Substitutions in a helical minibinder against a PPOX class F420-dependent oxidoreductase

A tryptophan on a loop marks the binding site of the target, a PPOX class F420-dependent oxidoreductase from Actinomycetota. Both helices of a 64-residue minibinder lie against it. All structures and binding outcomes described here are computational estimates, and none has been measured.

Target sequence: MAIYENQYVSITTYTKDGSEKNCPIWIVGLDNKELGFTTDSTSWKVRRISHTPRVELRPCDSRGNVVEGTEVVSGFARLVSGHEFQTVHDAVKAKYGFQFSLIVFLGGIKNFFRKVSSSSCGVIITVD

Starting binder: MSLEMQIKMREQLKTIEKDAGELLEYIEEQEKKGKKADPETVDDDLDFISKVLGFLIEEFRANN

In the starting complex, binder Gln12, Phe48, Val52 and Phe55 surround target Trp26. To one side, both helices meet target Phe98. To the other, acidic residues in and just before the second helix face target Lys21, Trp44, Lys45 and Arg48, while the first helix passes target Arg63. Each step modifies the baseline, meaning the best design so far, and is compared with it.

Met9Lys, in the first helix, is predicted to impair binding. The methionine rests against target Phe98, whereas the lysine variant cannot be placed with confidence, so its contacts offer no explanation. A positive charge may be poorly accommodated beside the aromatic ring. The starting design remains the baseline.

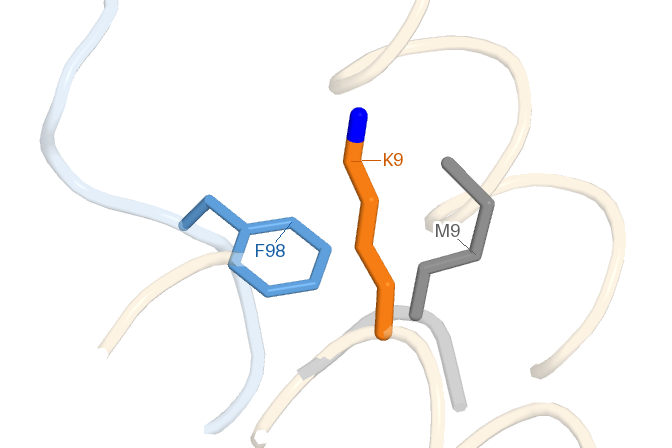
Met9Lys beside target Phe98, with the old side chain in gray, the new one in orange and the target in blue. Here and below, any dashes link polar atoms that lie close in one sampled model; the text goes by what most predictions agree on, which may be fewer bonds.

Predicted binding is stronger with Asp45Trp, in the second helix. The aspartate has no consistent partner, but the tryptophan lies against target Cys23, Pro24 and Arg63. Its broad ring probably covers surface that a short carboxylate cannot use. Binder Glu25 also gains a salt bridge to Arg63, although binder Glu22 and Pro39 lose some packing. Trp45 is carried forward.

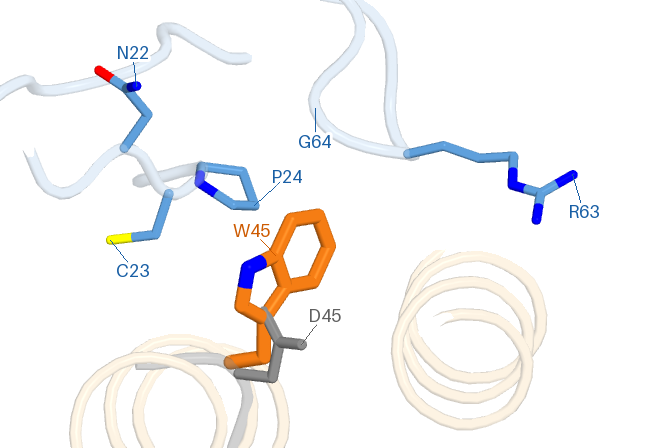
Asp45Trp with target Asn22, Cys23, Pro24, Arg63 and Gly64.

With Lys18Gly, in the first helix, predicted affinity rises. The lysine lies along target Arg63, which the glycine hardly reaches, and binder Thr15 now meets target Ser62. Binder Met5 and Glu40 lose packing against target Gln99 and Lys21, respectively. Glycine usually destabilizes a helix, but removing a positive charge next to the arginine may outweigh that cost. Gly18 joins the baseline.

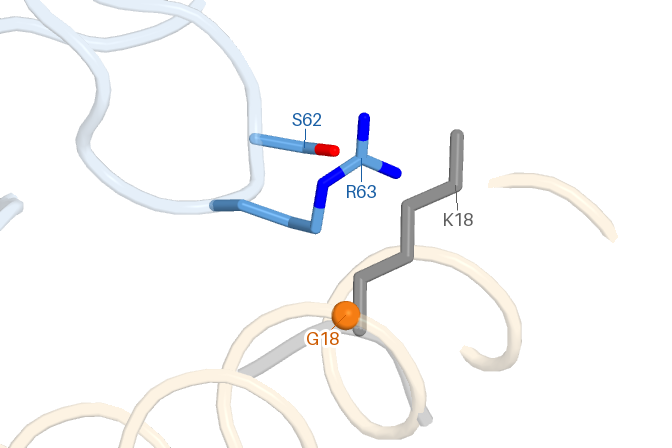
Lys18Gly near target Ser62 and Arg63.

Met5Gln, near the start of the first helix, is predicted to be tolerated. Glutamine contacts target Phe98 as methionine does, which suggests that this edge of the interface does not require a hydrophobic side chain. Binder Thr15 loses its contact with target Ser62. With no clear gain, the baseline keeps Met5.

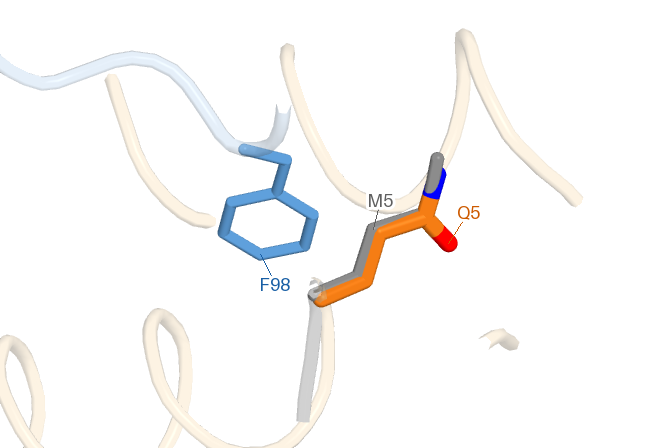
Met5Gln beside target Phe98.

Met9Ile leaves predicted binding about the same and is not retained. Isoleucine gives up the contact with target Phe98 and finds no steady replacement. Elsewhere, binder Trp45 gains a hydrogen bond to the backbone of target Asn22, while polar links to target Tyr96 and Lys93 disappear. The methionine contact thus seems dispensable, and the earlier penalty for lysine more plausibly reflects its charge.

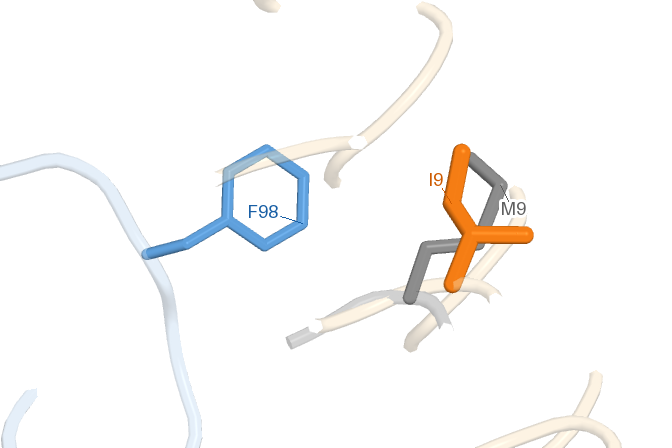
Met9Ile with target Phe98.

The combination Glu40Asp+Asp47Glu+Phe48Ile, all in the second helix, is far less likely to bind, by the model, and is set aside. In the baseline, Glu40 pairs with target Arg48, Asp47 engages target Thr39, Asp40 and Lys45, and Phe48 fits against target Tyr8, Pro24, Ile25 and Trp26. No reliable arrangement emerges for the variant. Altered carboxylate reach and loss of the ring could both contribute, but this step cannot separate them.

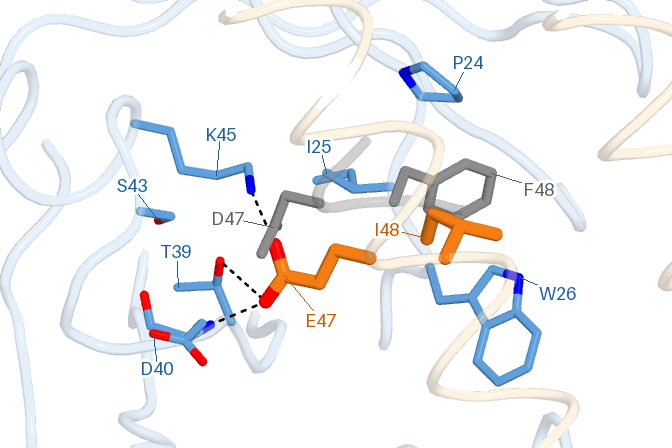
Asp47Glu and Phe48Ile with target Pro24, Ile25, Trp26, Thr39, Asp40, Ser43 and Lys45.

Predicted affinity falls with Asp19Tyr, in the first helix. The aspartate only grazes the target, whereas tyrosine contacts target Tyr8, Pro24 and Ser62 through Gly64, and hydrogen bonds to the Asp61 backbone. Despite these and other gains, binder Gln12 loses its packing against target Trp26, as does binder Thr15 against Ser62. The bulky ring may shift the helix from a better position. The baseline is unchanged.

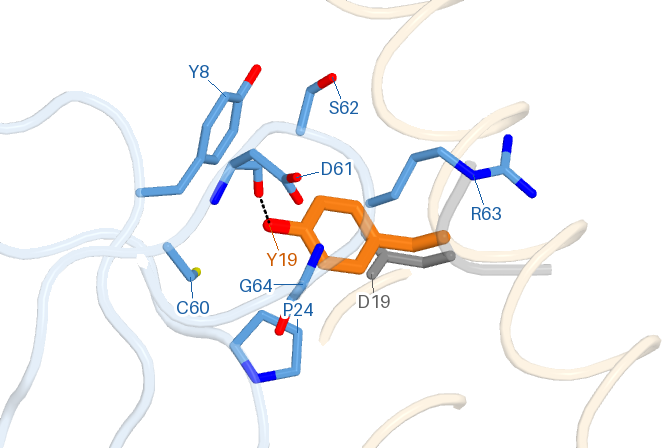
Asp19Tyr with target Tyr8, Pro24 and Cys60 through Gly64.

At the same position, Asp19Ser is predicted to improve binding. Serine hydrogen bonds to the backbone of target Ser62, and the two main chains also bond directly, although binder Thr15 loses its contact there. A small, neutral side chain probably lets the helix settle against this loop in a way that neither aspartate nor tyrosine allows. Ser19 is kept.

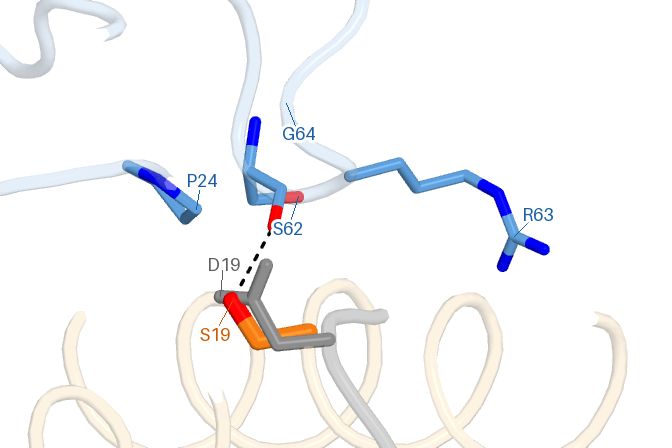
Asp19Ser with target Pro24, Ser62, Arg63 and Gly64.

Phe48Leu, in the middle of the second helix, is predicted to be severely damaging. Leucine still reaches target Pro24 and Trp26 but loses Tyr8 and Ile25. The contacts of binder Lys51 rearrange, and binder Glu59 loses its salt bridge to target Lys93. Hydrophobicity alone appears insufficient here, as the patch seems to need the span of the flat phenyl ring. Phe48 stays.

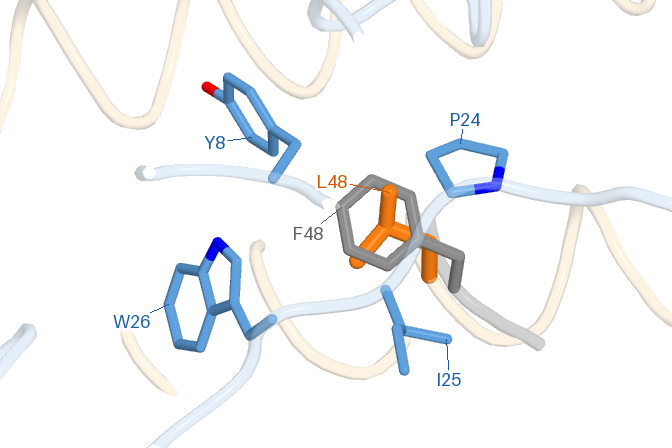
Phe48Leu with target Tyr8, Pro24, Ile25 and Trp26.

Glu22Asp, in the first helix, gives weaker predicted binding and is dropped. Both acids touch target Arg63, but only glutamate forms a salt bridge with it. Aspartate is shorter by a methylene group and probably cannot bring its charge into position.

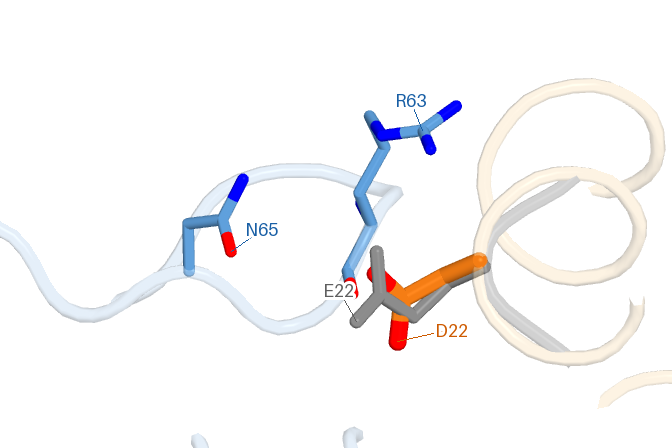
Glu22Asp near target Arg63 and Asn65.

With Glu11Gln+Asp38Ser+Phe48Tyr, predicted affinity falls sharply. Position 11, in the first helix, remains at the fringe of the interface. In the binder loop, Ser38 replaces a salt bridge to target Lys21 with a hydrogen bond. Tyr48 keeps target Pro24, Ile25 and Trp26 but loses Tyr8, and binder Ser19 loses its main-chain bond to target Ser62. The added hydroxyl may fit the patch poorly, though its effect is not isolated. None of the three is kept.

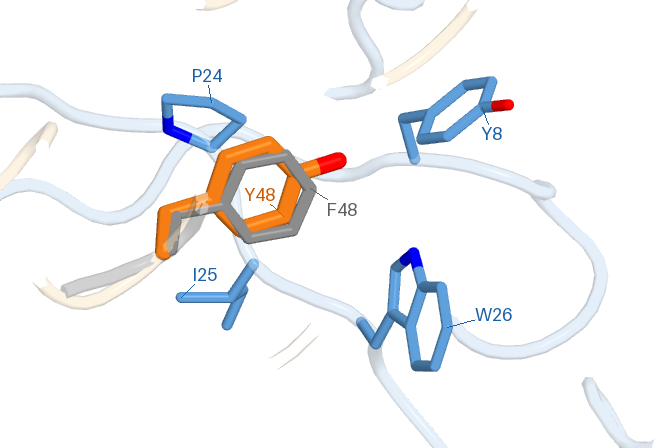
Phe48Tyr with target Tyr8, Pro24, Ile25 and Trp26.

Met5Lys+Glu22His+Lys51Asn is predicted to be advantageous. Lys5 keeps the contact with target Phe98 but not Gln99, and His22 exchanges the salt bridge to target Arg63 for a hydrogen bond to its backbone. In the second helix, Asn51 bonds to the backbone of target Thr38, replacing lysine contacts with Thr39 and Ser120. Binder Met1, Asp44 and Asp47 also gain contacts. The new bonds to the target backbone may account for the improvement, but no single substitution can be credited. All three enter the baseline.

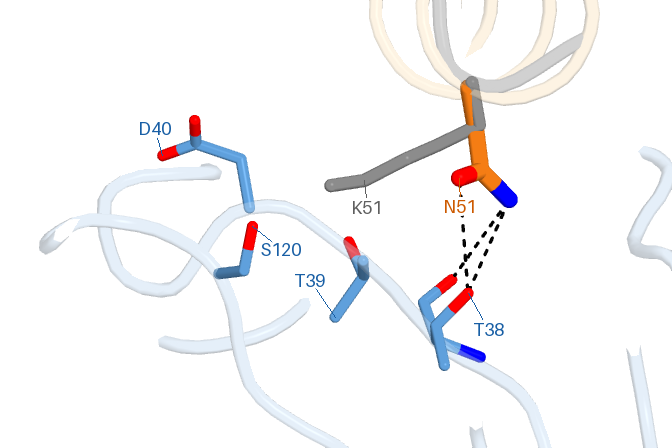
Lys51Asn with target Thr38, Thr39, Asp40 and Ser120.

Predicted binding is much weaker for Asp43Glu+Trp45His+Val52Met, all in the second helix. Glu43 bonds to the side chain of target Trp44 instead of its backbone, and Met52 meets target Trp26 as valine does. His45 retains target Pro24 but loses Asn22, Cys23, Arg63 and Gly64. Binder Ser19 and Gln12 also lose their contacts with target Ser62 and Trp26, respectively. The smaller ring at position 45 is one plausible cause among several. The baseline stands.

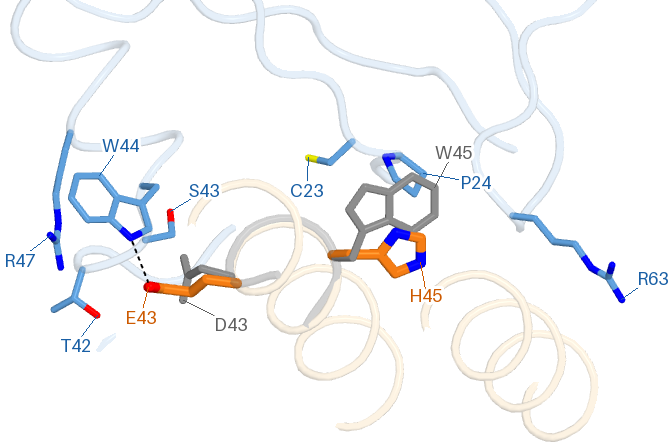
Trp45His and Asp43Glu with target residues including Cys23, Pro24, Ser43, Trp44 and Arg63.

Asp47Arg, a charge reversal in the second helix, has little effect on predicted affinity. Aspartate pairs with target Lys45 and hydrogen bonds to Thr39 and the Asp40 backbone. Arginine instead forms a salt bridge with target Asp40 and a hydrogen bond with Thr42. Because this patch offers both charges, one polar network can apparently replace another. Asp47 is retained.

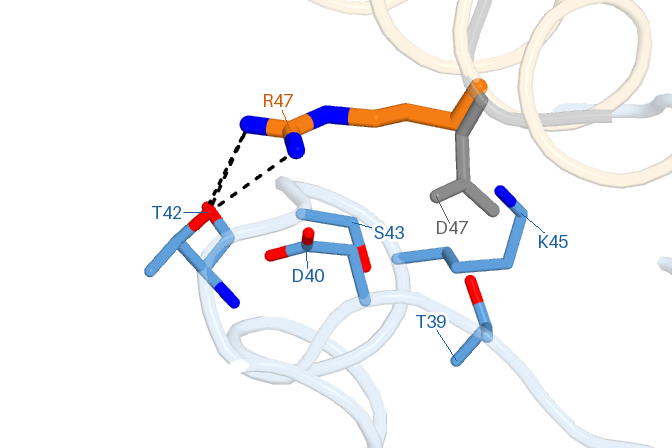
Asp47Arg with target Thr39, Asp40, Thr42, Ser43 and Lys45.

Gln12Glu, in the first helix, is about as likely to bind as the baseline, by the model. Glutamate preserves the packing against target Trp26 but lacks the amide that donates a hydrogen bond to the backbone of target Tyr96. That bond therefore appears to contribute little. The substitution is not carried forward.

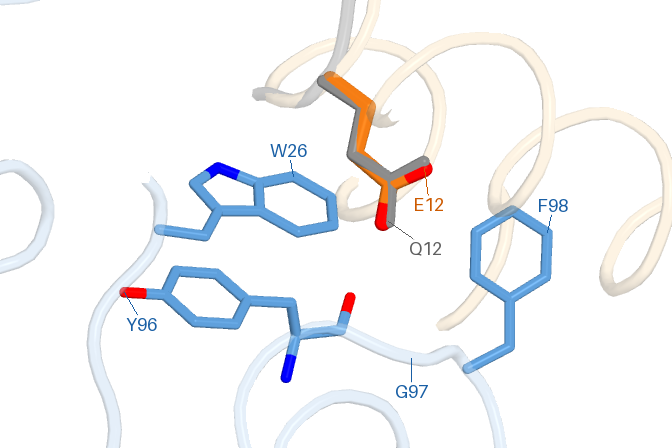
Gln12Glu with target Trp26, Tyr96, Gly97 and Phe98.

Phe48Glu+Phe55His+Asn63His, along the second helix, is predicted to impair binding greatly. Glu48 touches only target Pro24, and His55 keeps target Trp26 while losing Val92 and Lys93. His63 stays against target Phe98 and adds a hydrogen bond to Gln99. Placing polar groups on the hydrophobic center probably outweighs that peripheral gain, consistent with the other variants at position 48. The set is discarded.

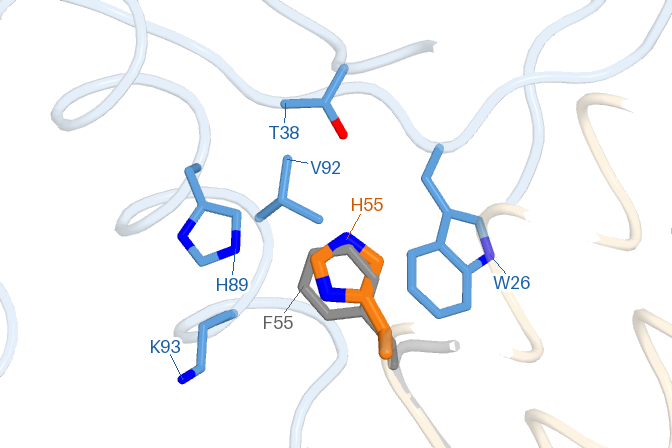
Phe55His with target Trp26, Thr38, His89, Val92 and Lys93.

Lys5Gln+Trp45His+Val52Ile is predicted to be damaging and is not adopted. Gln5 and Ile52 preserve the contacts with target Phe98 and Trp26, respectively, but His45 only brushes target Asn22, Cys23 and Pro24. Binder Ser19 loses a hydrogen bond to target Ser62, and binder Met1 leaves Phe98. Both combinations containing His45 fare poorly, which points to the loss of tryptophan, although neither tests it alone.

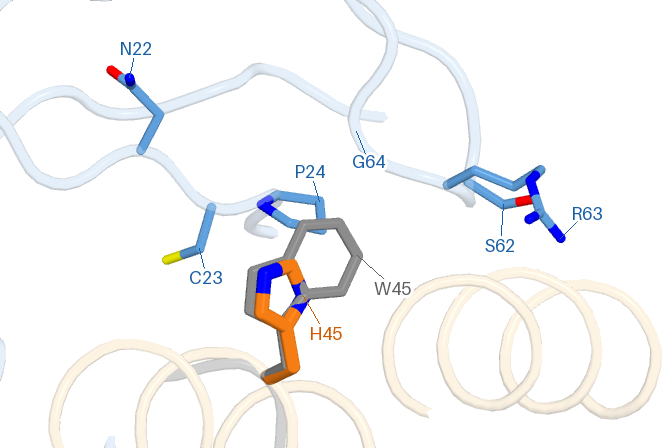
Trp45His with target Asn22 through Pro24 and Ser62 through Gly64.

The best design overall carries Met5Lys+Lys18Gly+Asp19Ser+Glu22His+Asp45Trp+Lys51Asn. Its predicted binding is far stronger than that of the starting design, and its interface is modelled with confidence.

Final binder: MSLEKQIKMREQLKTIEGSAGHLLEYIEEQEKKGKKADPETVDDWLDFISNVLGFLIEEFRANN

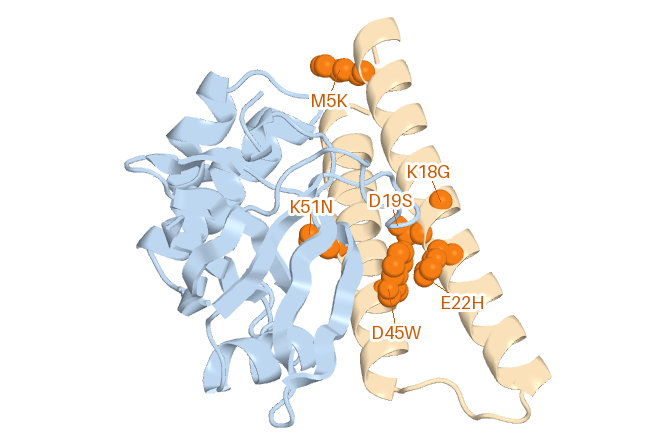
The final complex, with the target in pale blue, the binder in pale orange and the side chains that differ from the start as orange spheres.

For this target, the predictions favor an aromatic center on the binder's second helix. Phe48 spans target Tyr8, Pro24, Ile25 and Trp26, while Trp45 covers the adjoining surface at target Cys23, Pro24 and Arg63. Binder Val52 and Phe55 add hydrophobic packing around Trp26, though neither is varied alone. Facing the target loop at Ser62 and Arg63, small uncharged residues are preferred, namely glycine at binder position 18 and serine at 19. Position 22 appears to need a polar group that can bond with Arg63, as glutamate and histidine do, and Asn51 supplies another bond to the target backbone within a favorable combination.

The rim looks more permissive. Acidic binder residues complement target Lys21, Lys45 and Arg48, yet arginine at binder position 47 is predicted to be tolerated, as are glutamine at 5, isoleucine at 9 and glutamate at 12. The predictions argue against lysine at 9, a bulky tyrosine at 19, a shortened acid at 22, probably a smaller ring at 45 and, most strongly, replacing the phenylalanine at 48.